# Substitutions in a minibinder against filamentous hemagglutinin

The target was filamentous hemagglutinin from unclassified Leptolyngbyaceae, possibly a single domain of it.

Target sequence: MQISASGFGGGLTAGVALTNGIASTRGILVQGNTPIGSSANFLYSNGVLRFDRDGTGSGAAVAIATFTGNPALSVNQISIVA

Starting binder: GEGEYYPPSMFLAFIIETKKGEVFLVLGPAKYRKRAIRAALKTFKEKGGTKLYMNMFDIDKPADYVENIPVTVAELEAILAQ

The predicted pose of the binder on its target:
Amino acid sequence: MQISASGFGGGLTAGVALTNGIASTRGILVQGNTPIGSSANFLYSNGVLRFDRDGTGSGAAVAIATFTGNPALSVNQISIVA
Amino acid sequence: GEGEYYPPSMFLAFIIETKKGEVFLVLGPAKYRKRAIRAALKTFKEKGGTKLYMNMFDIDKPADYVENIPVTVAELEAILAQ
Repeated sequence: MQISASGFGGGLTAGVALTNGIASTRGILVQGNTPIGSSANFLYSNGVLRFDRDGTGSGAAVAIATFTGNPALSVNQISIVA
Repeated sequence: GEGEYYPPSMFLAFIIETKKGEVFLVLGPAKYRKRAIRAALKTFKEKGGTKLYMNMFDIDKPADYVENIPVTVAELEAILAQ
């Protein structure tokens, strides 16, 4: 079995946890719509999770999941698989 | 099942909801959908999931909205058996 970099880009690696709202070379979970840094951002606001591959870029985010009732979402609730 | 082409930018998100209202997200490439399915089913069992949804999205095509598609454990297990 070959372990490859994920197709997500932006510093994401399967099995590696996101950082919580702190700029890093890893993927970042942000509570809001404003990216932090240049690595991949998962932006969570108003029950919608969006992915922004290169962070500080604008308008390029893609909605990936919607959560009725705007529940809390933290880094330990997101798993990335190769 | 059909023979399906998935560009490398296509991904699956699996959303697991528990009885207590917790949510968990499993993300992986659509090309390797069985890996993502196995991880989603493992999370569903481990966290006590009661509802399961999926989305497919293209990280190269920005989108403002996504609707979660309900799926069942049996449907996902059938795909794994193919």

Every structure here was modeled, and every binding outcome is a prediction drawn from those models rather than a measurement.

## Round 1: Val23Pro

Val23, in the binder's second strand, rested against target Phe67 and Pro71 and made a backbone hydrogen bond to target Gln77. The proline variant was superior by the score and became the current lead. It kept all three interactions, so the benefit may have come from the ring holding the backbone in a suitable shape.

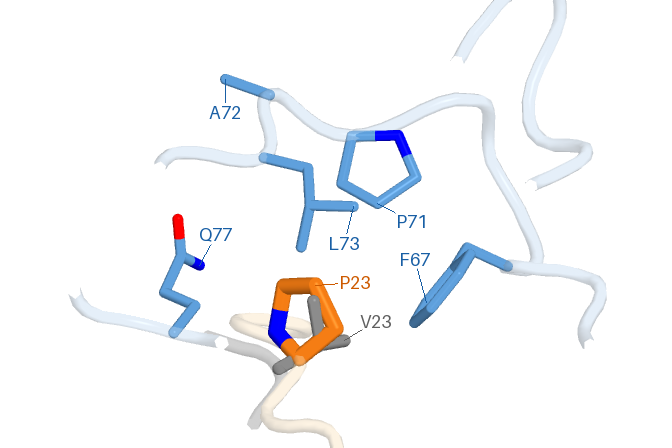
Val23Pro near target Phe67, Pro71, Leu73 and Gln77, with the old side chain gray, the new one orange and target residues blue. Dashes in these pictures mark polar contacts in a single prediction; the text counts only contacts that most of the models share.

## Round 2: Ile15Ala/Pro29Arg

Ile15, in the binder's first strand, touched target Ala65 and Phe67, while Pro29, in the second, touched target Ala82. The pair was predicted to bind more tightly and was carried forward.

Ala15 retained only the Phe67 contact. Arg29 lay along target Gly7 and Phe8 and hydrogen-bonded to the backbone of target Ser6. Binder Ala13 now met target Ile64, and binder Glu17 reached target Phe67 and the Thr68 backbone. A smaller residue 15 may have let the strand settle closer, but neither substitution could be credited alone.

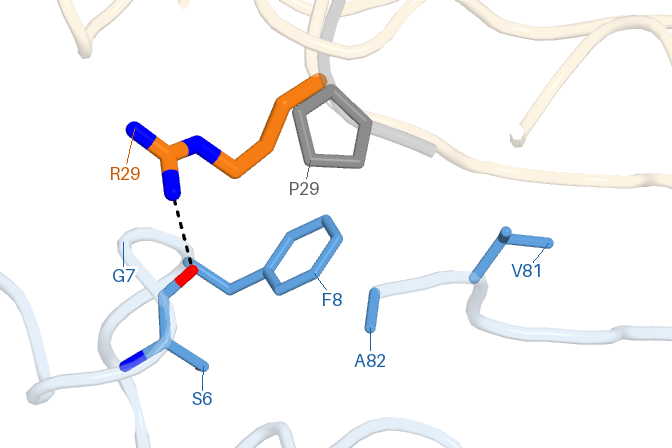
Pro29Arg with target Ser6, Gly7, Phe8, Val81 and Ala82.

## Round 3: Leu25Lys

Binder Leu25 sat among target Leu49, Ile64, Phe67 and Ile78, and its second-strand backbone paired with target Gln77 and Ser79. Lysine was far inferior by the score and was discarded. The model could not place this variant reliably, probably because burying a charge among hydrophobic side chains is costly.

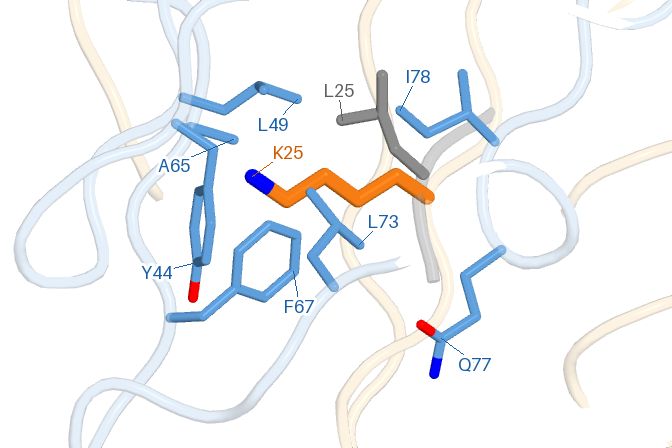
Leu25Lys, overlaid on the current lead's pose, with target Leu49, Phe67, Gln77 and Ile78.

## Round 4: Ile16Arg

Ile16, in the binder's first strand, only grazed target Phe67. With arginine there, predicted binding was much weaker, and the current lead stood. No dependable binding arrangement emerged. Side chains alternate direction along a strand, so Ile16 may have pointed into the binder's own core, where a charge could disturb the fold.

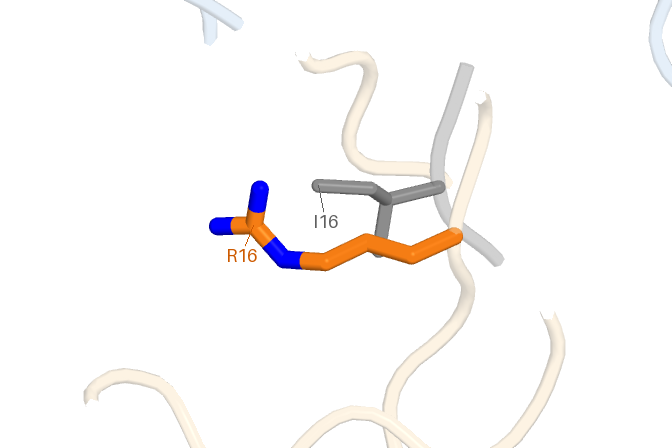
Ile16Arg, with no target residue near enough to draw.

## Round 5: Ala15Phe

The methyl group of binder Ala15 contacted target Phe67. Phenylalanine proved far inferior by the score and was dropped. The ring reached target Ile64, Ala65 and Phe67, but binder Ala13 and Glu17 lost the contacts gained in round 2. Its bulk probably propped the first strand away from the target, so one residue touched more while its neighbors touched less.

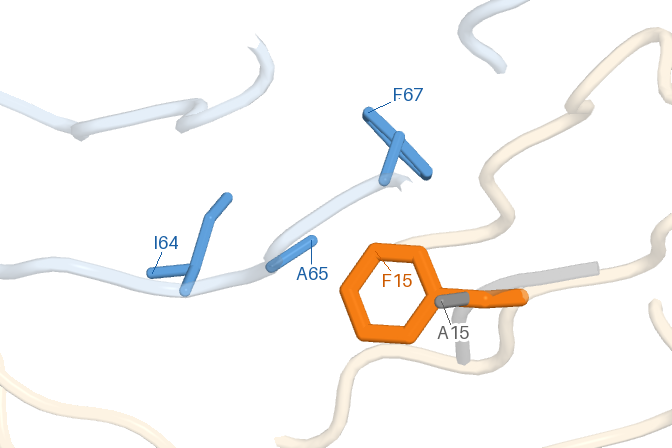
Ala15Phe with target Ile64, Ala65 and Phe67.

## Round 6: Asn68Phe

Asn68, in a binder loop, hydrogen-bonded to target Thr66, including its backbone. The variant was predicted to bind much more weakly and was not kept. Phenylalanine leaned on target Ala65 but could not replace those bonds, and the round 2 contacts of binder Ala13 and Glu17 again disappeared. Exposed backbone at this edge of the target seemed to need a compact polar partner.

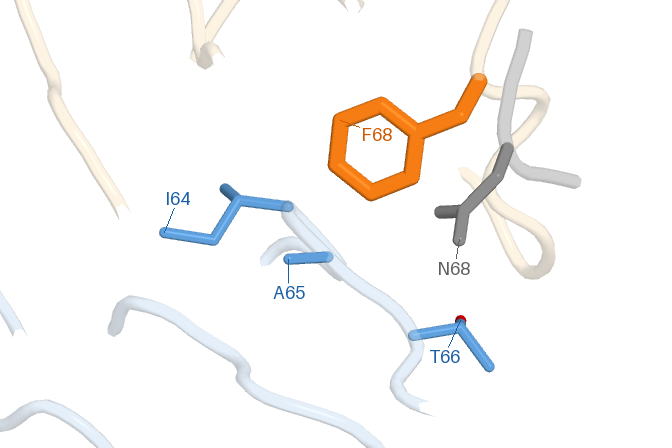
Asn68Phe with target Ile64, Ala65 and Thr66.

## Round 7: Arg35Lys

Arg35, in the binder's first helix, had only marginal contact with target Val81 and Ala82. Lysine left the score about level, and arginine stayed. The new side chain was just as peripheral, so exchanging one long positive residue for another probably altered little.

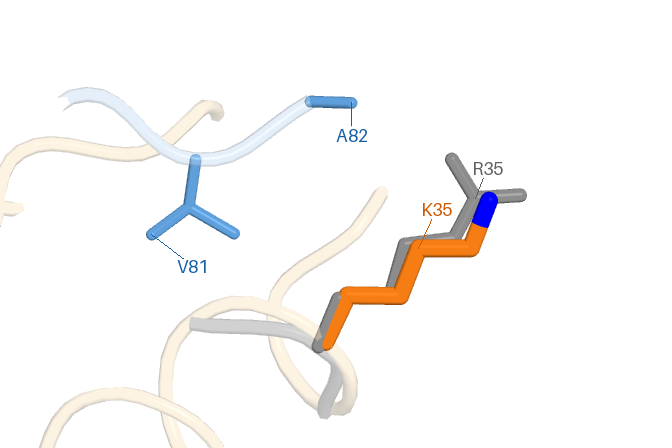
Arg35Lys with target Val81 and Ala82.

## Round 8: Val66Ile

Binder loop residue Val66 lay over target Ala63, Ile64 and Ala65. Predicted binding was essentially unchanged with isoleucine, which was not adopted. It covered the same residues, suggesting that this nonpolar patch had room for an extra carbon but no use for it.

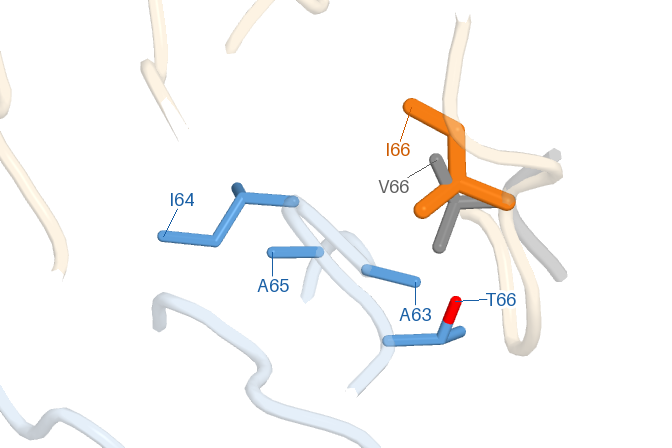
Val66Ile with target Ala63, Ile64, Ala65 and Thr66.

## Round 9: Ile16Arg/Val66Gln

These substitutions replaced binder Ile16, at the fringe of target Phe67, and binder Val66, which covered target Ala63 through Ala65. The combination was far inferior by the score and was set aside.

Arg16 stayed marginal and Gln66 found no stable contact. Binder Ala13 and Glu17 lost their packing, and binder Pro23 lost its bond to target Gln77. Glutamine might fit a nonpolar patch poorly, but Ile16Arg alone had already caused a large drop, leaving the glutamine's share unknown.

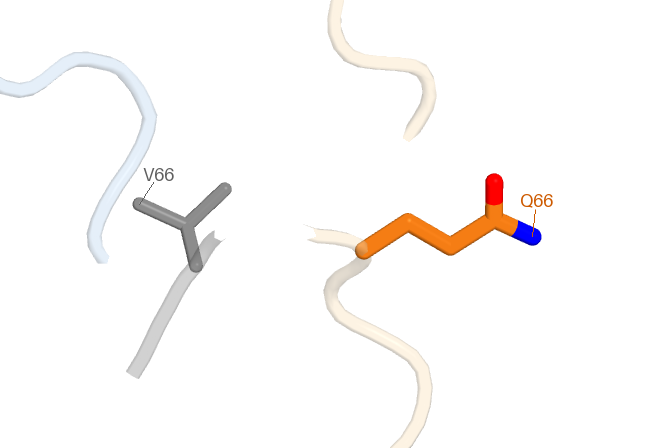
Val66Gln, with the earlier binder superimposed on the new pose and no target residue near enough to draw.

## Round 10: Ala13Val/Arg29Gly

Binder Ala13, in the first strand, touched target Ile64, and binder Arg29 engaged target Ser6, Gly7 and Phe8. This variant was predicted to bind more weakly, so the current lead remained.

Val13 still met Ile64, but Gly29 left the target loop and merely brushed target Val81. Binder Glu17 also lost a hydrogen bond to target Thr68. Either the missing arginine or crowding by valine could have been responsible.

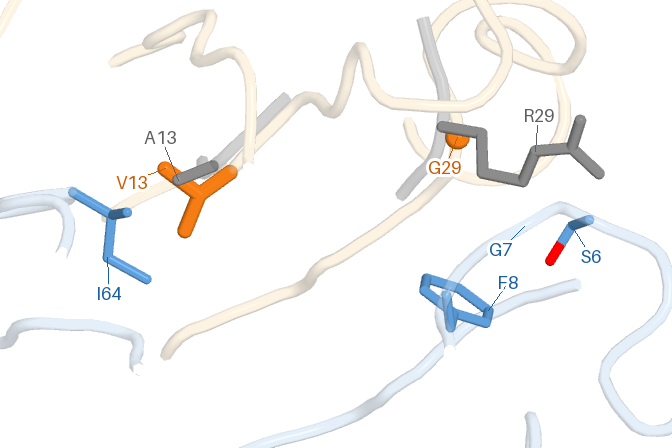
Arg29Gly and Ala13Val with target Ser6, Gly7, Phe8 and Ile64.

## Round 11: Lys61Arg

Lys61, in a binder loop, scarcely reached target Val62. The score hardly moved with arginine, and lysine was retained. Arg61 made no lasting target contact, as would be expected of a position facing mostly solvent.

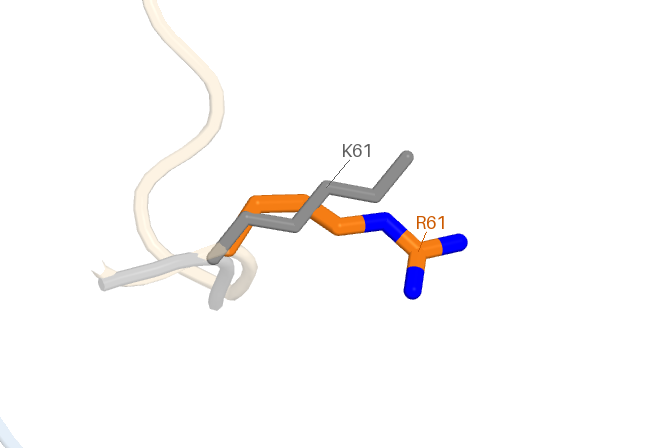
Lys61Arg, with no target residue close enough to show.

## Round 12: Glu17Ile

Binder Glu17, in the first strand, packed against target Phe67 and hydrogen-bonded to target Thr68. Isoleucine was predicted to bind about as tightly and did not displace the current lead.

It kept the Phe67 contact but gave up the hydrogen bonds, and binder Asn68 lost one to target Thr66. Meanwhile, binder Val66 gained a backbone bond to that threonine, and binder Phe11 reached target Phe51. These shifts may have balanced out, or the glutamate's bonds may have contributed little.

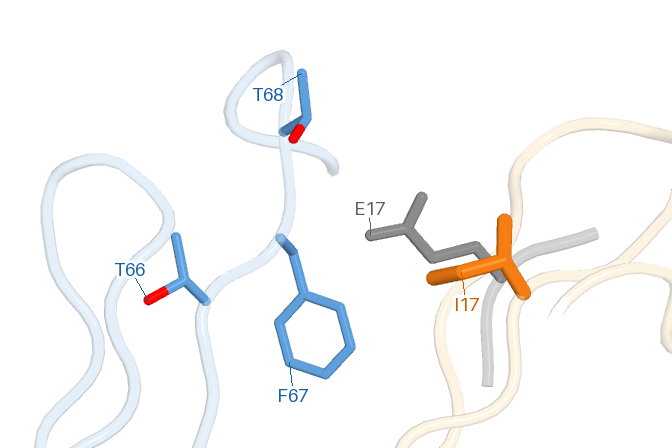
Glu17Ile with target Thr66, Phe67 and Thr68.

## Round 13: Pro23Leu/Arg29Tyr

In the current lead, binder Pro23 nestled among target Phe67, Pro71, Leu73 and Gln77, while binder Arg29 lay along target Ser6 through Phe8. Replacing both gave a design far inferior by the score, and it went no further.

Leu23 kept the backbone bond to Gln77 but packed against only Phe67 and Pro71. Tyr29 contacted Gly7 and Phe8 and hydrogen-bonded to their backbones, while binder Ala13 and Glu17 lost their round 2 contacts. Round 1 made the loss of proline a plausible cause, although tyrosine could also have shifted the binder.

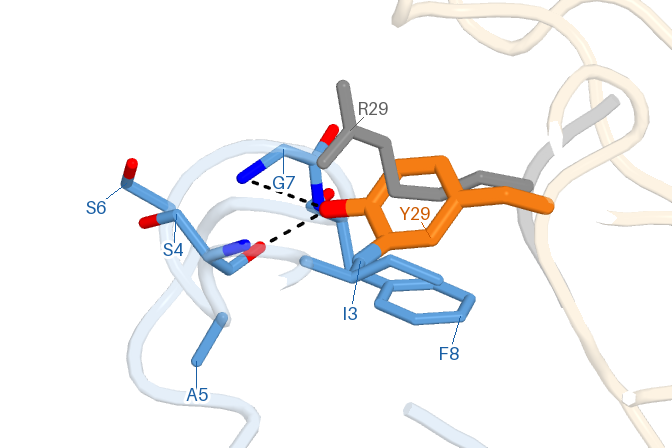
Arg29Tyr with target residues Ile3 through Phe8.

## Round 14: Ile59Leu

Ile59, in a binder loop, rested on target Phe51 and Arg53. Leucine made no appreciable difference to predicted binding and was not kept. It touched the same pair, although binder Ala63 lost a backbone bond to target Ala61. The position of the side-chain branch apparently mattered little.

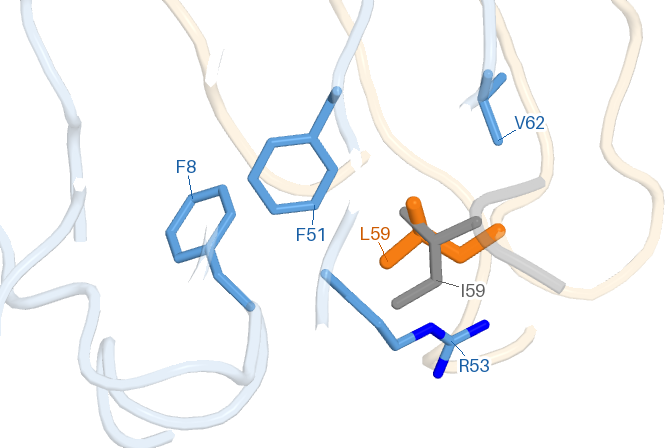
Ile59Leu with target Phe8, Phe51, Arg53 and Val62.

## Round 15: Tyr65Phe

Binder loop residue Tyr65 made only glancing contact with target Ala63. The phenylalanine variant was comparable by the score, leaving the current lead in place. Its contact was equally faint, so the tyrosine hydroxyl seemed to do nothing important at the interface.

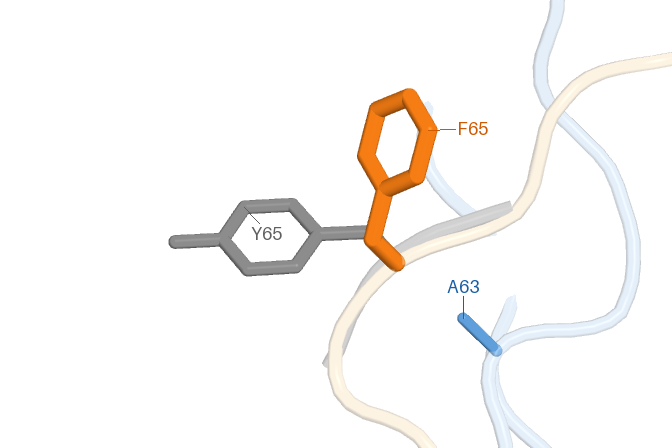
Tyr65Phe with target Ala63.

## Round 16: Ile59Pro

Binder Ile59, still against target Phe51 and Arg53, was changed to proline. This design was predicted to bind more tightly and became the current lead.

Pro59 held both contacts, and binder Phe11 and Phe57 now packed against Phe51 too. Since leucine had been neutral, the likely advantage lay in proline's compact, rigid ring, which may have shaped the loop and let the aromatic side chains gather.

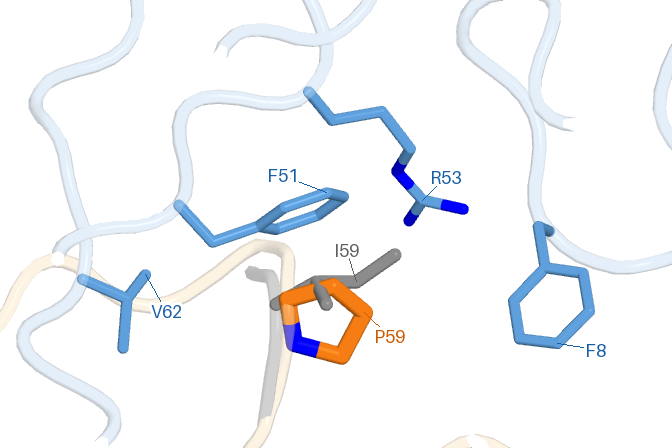
Ile59Pro with target Phe8, Phe51, Arg53 and Val62.

## Round 17: Arg35Val

Arg35, on the binder's helix, still only skimmed target Val81 and Ala82. Valine was about equal by the score and was not carried forward. It packed against Ala82, binder Val26 met Val81, and binder Arg29 bonded to the Ala82 backbone. As lysine had also been neutral, neither charge nor extra contact appeared to count for much at this position.

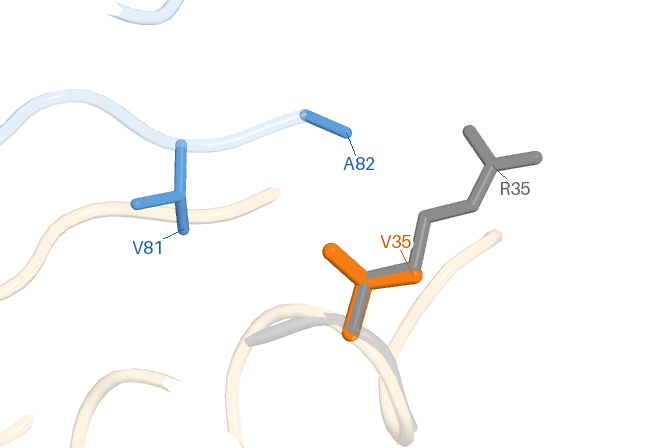
Arg35Val with target Val81 and Ala82.

## Round 18: Leu27Ala/Lys61Gly

Binder Leu27, in the second strand, fitted against target Phe8, Phe42 and Ile80, with backbone bonds to target Ser79 and Val81. Binder Lys61 only brushed target Val62. Weaker binding was predicted for the double substitution, and the current lead was retained.

Ala27 preserved the strand pairing but lost the hydrophobic packing, and Gly61 remained marginal. Binder Phe11, Pro62 and Ala63 also lost contacts. An emptied pocket was a likely cause, though glycine may have loosened the loop as well.

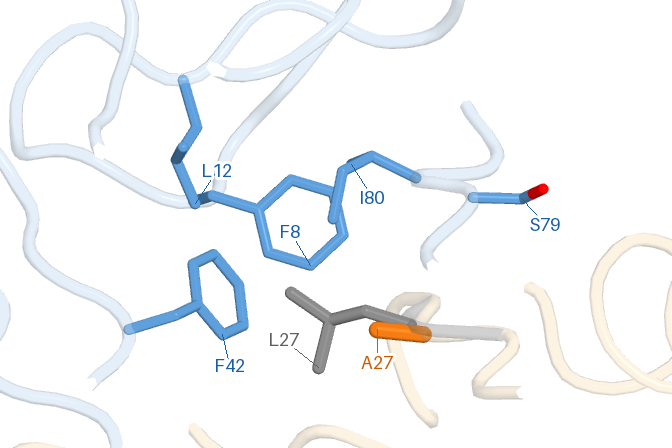
Leu27Ala with target Phe8, Leu12, Phe42, Ser79 and Ile80.

## Round 19: Pro62Gly

Pro62, in a binder loop, sat against target Ala60. Predicted binding stayed about the same with glycine, which was not adopted. Gly62 only skirted target Ala60, Ala61 and Val62, suggesting that neither this proline's small contact nor its rigidity was essential.

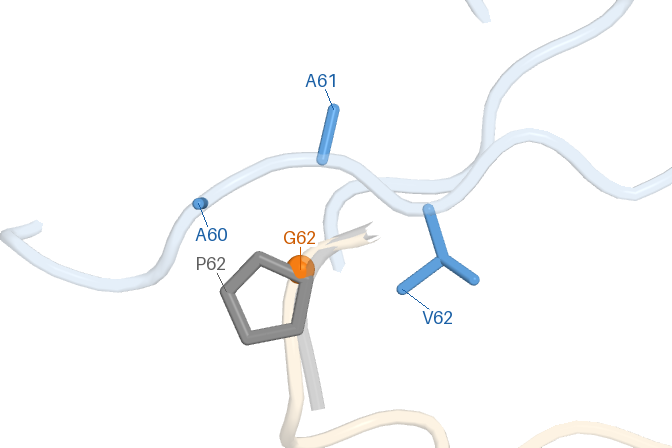
Pro62Gly with target Ala60, Ala61 and Val62.

## The best design

The round 16 design was the best overall, carrying Ile15Ala/Val23Pro/Pro29Arg/Ile59Pro. It was far superior to the starting binder by the score, and its interface was modeled with confidence.

Final binder: GEGEYYPPSMFLAFAIETKKGEPFLVLGRAKYRKRAIRAALKTFKEKGGTKLYMNMFDPDKPADYVENIPVTVAELEAILAQ

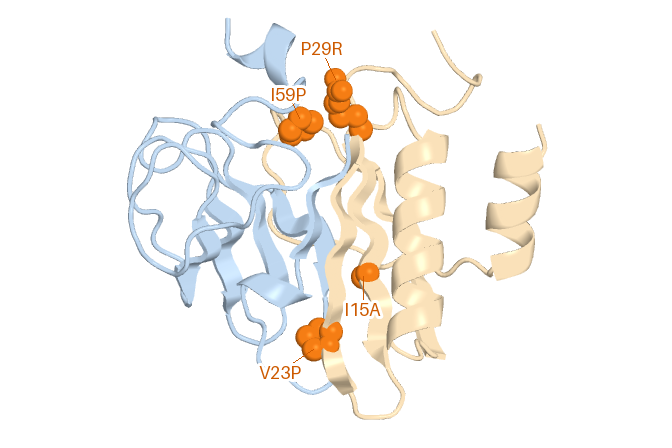
The whole final complex, with the target pale blue, the binder pale orange and side chains that differ from the start as orange spheres.

## What the predictions favored for this target

The modeled interface combined strand pairing with hydrophobic packing. Binder Leu25 and Leu27 paired with the backbone of target Gln77, Ser79 and Val81, while their side chains met target Leu49, Ile78, Phe8, Phe42 and Ile80. The predictions favored nonpolar side chains of about leucine's size at both positions, although the evidence for 27 came from a double substitution.

They also favored proline at binder positions 23 and 59, the latter joining binder Phe11 and Phe57 around target Phe51. Position 15 suited a small residue, 16 its hydrophobic isoleucine, and 66 either valine or isoleucine. Position 68 suited a polar side chain able to bond to target Thr66. Arginine at 29 belonged to the best design, but its effect was never isolated, and the salt bridge from binder Asp60 to target Arg53 went untested.

Binder positions 17, 35, 61, 62 and 65 tolerated the single substitutions tried. The predictions argued most strongly against positive charge at 16 or 25 and bulky aromatic rings at 15 or 68.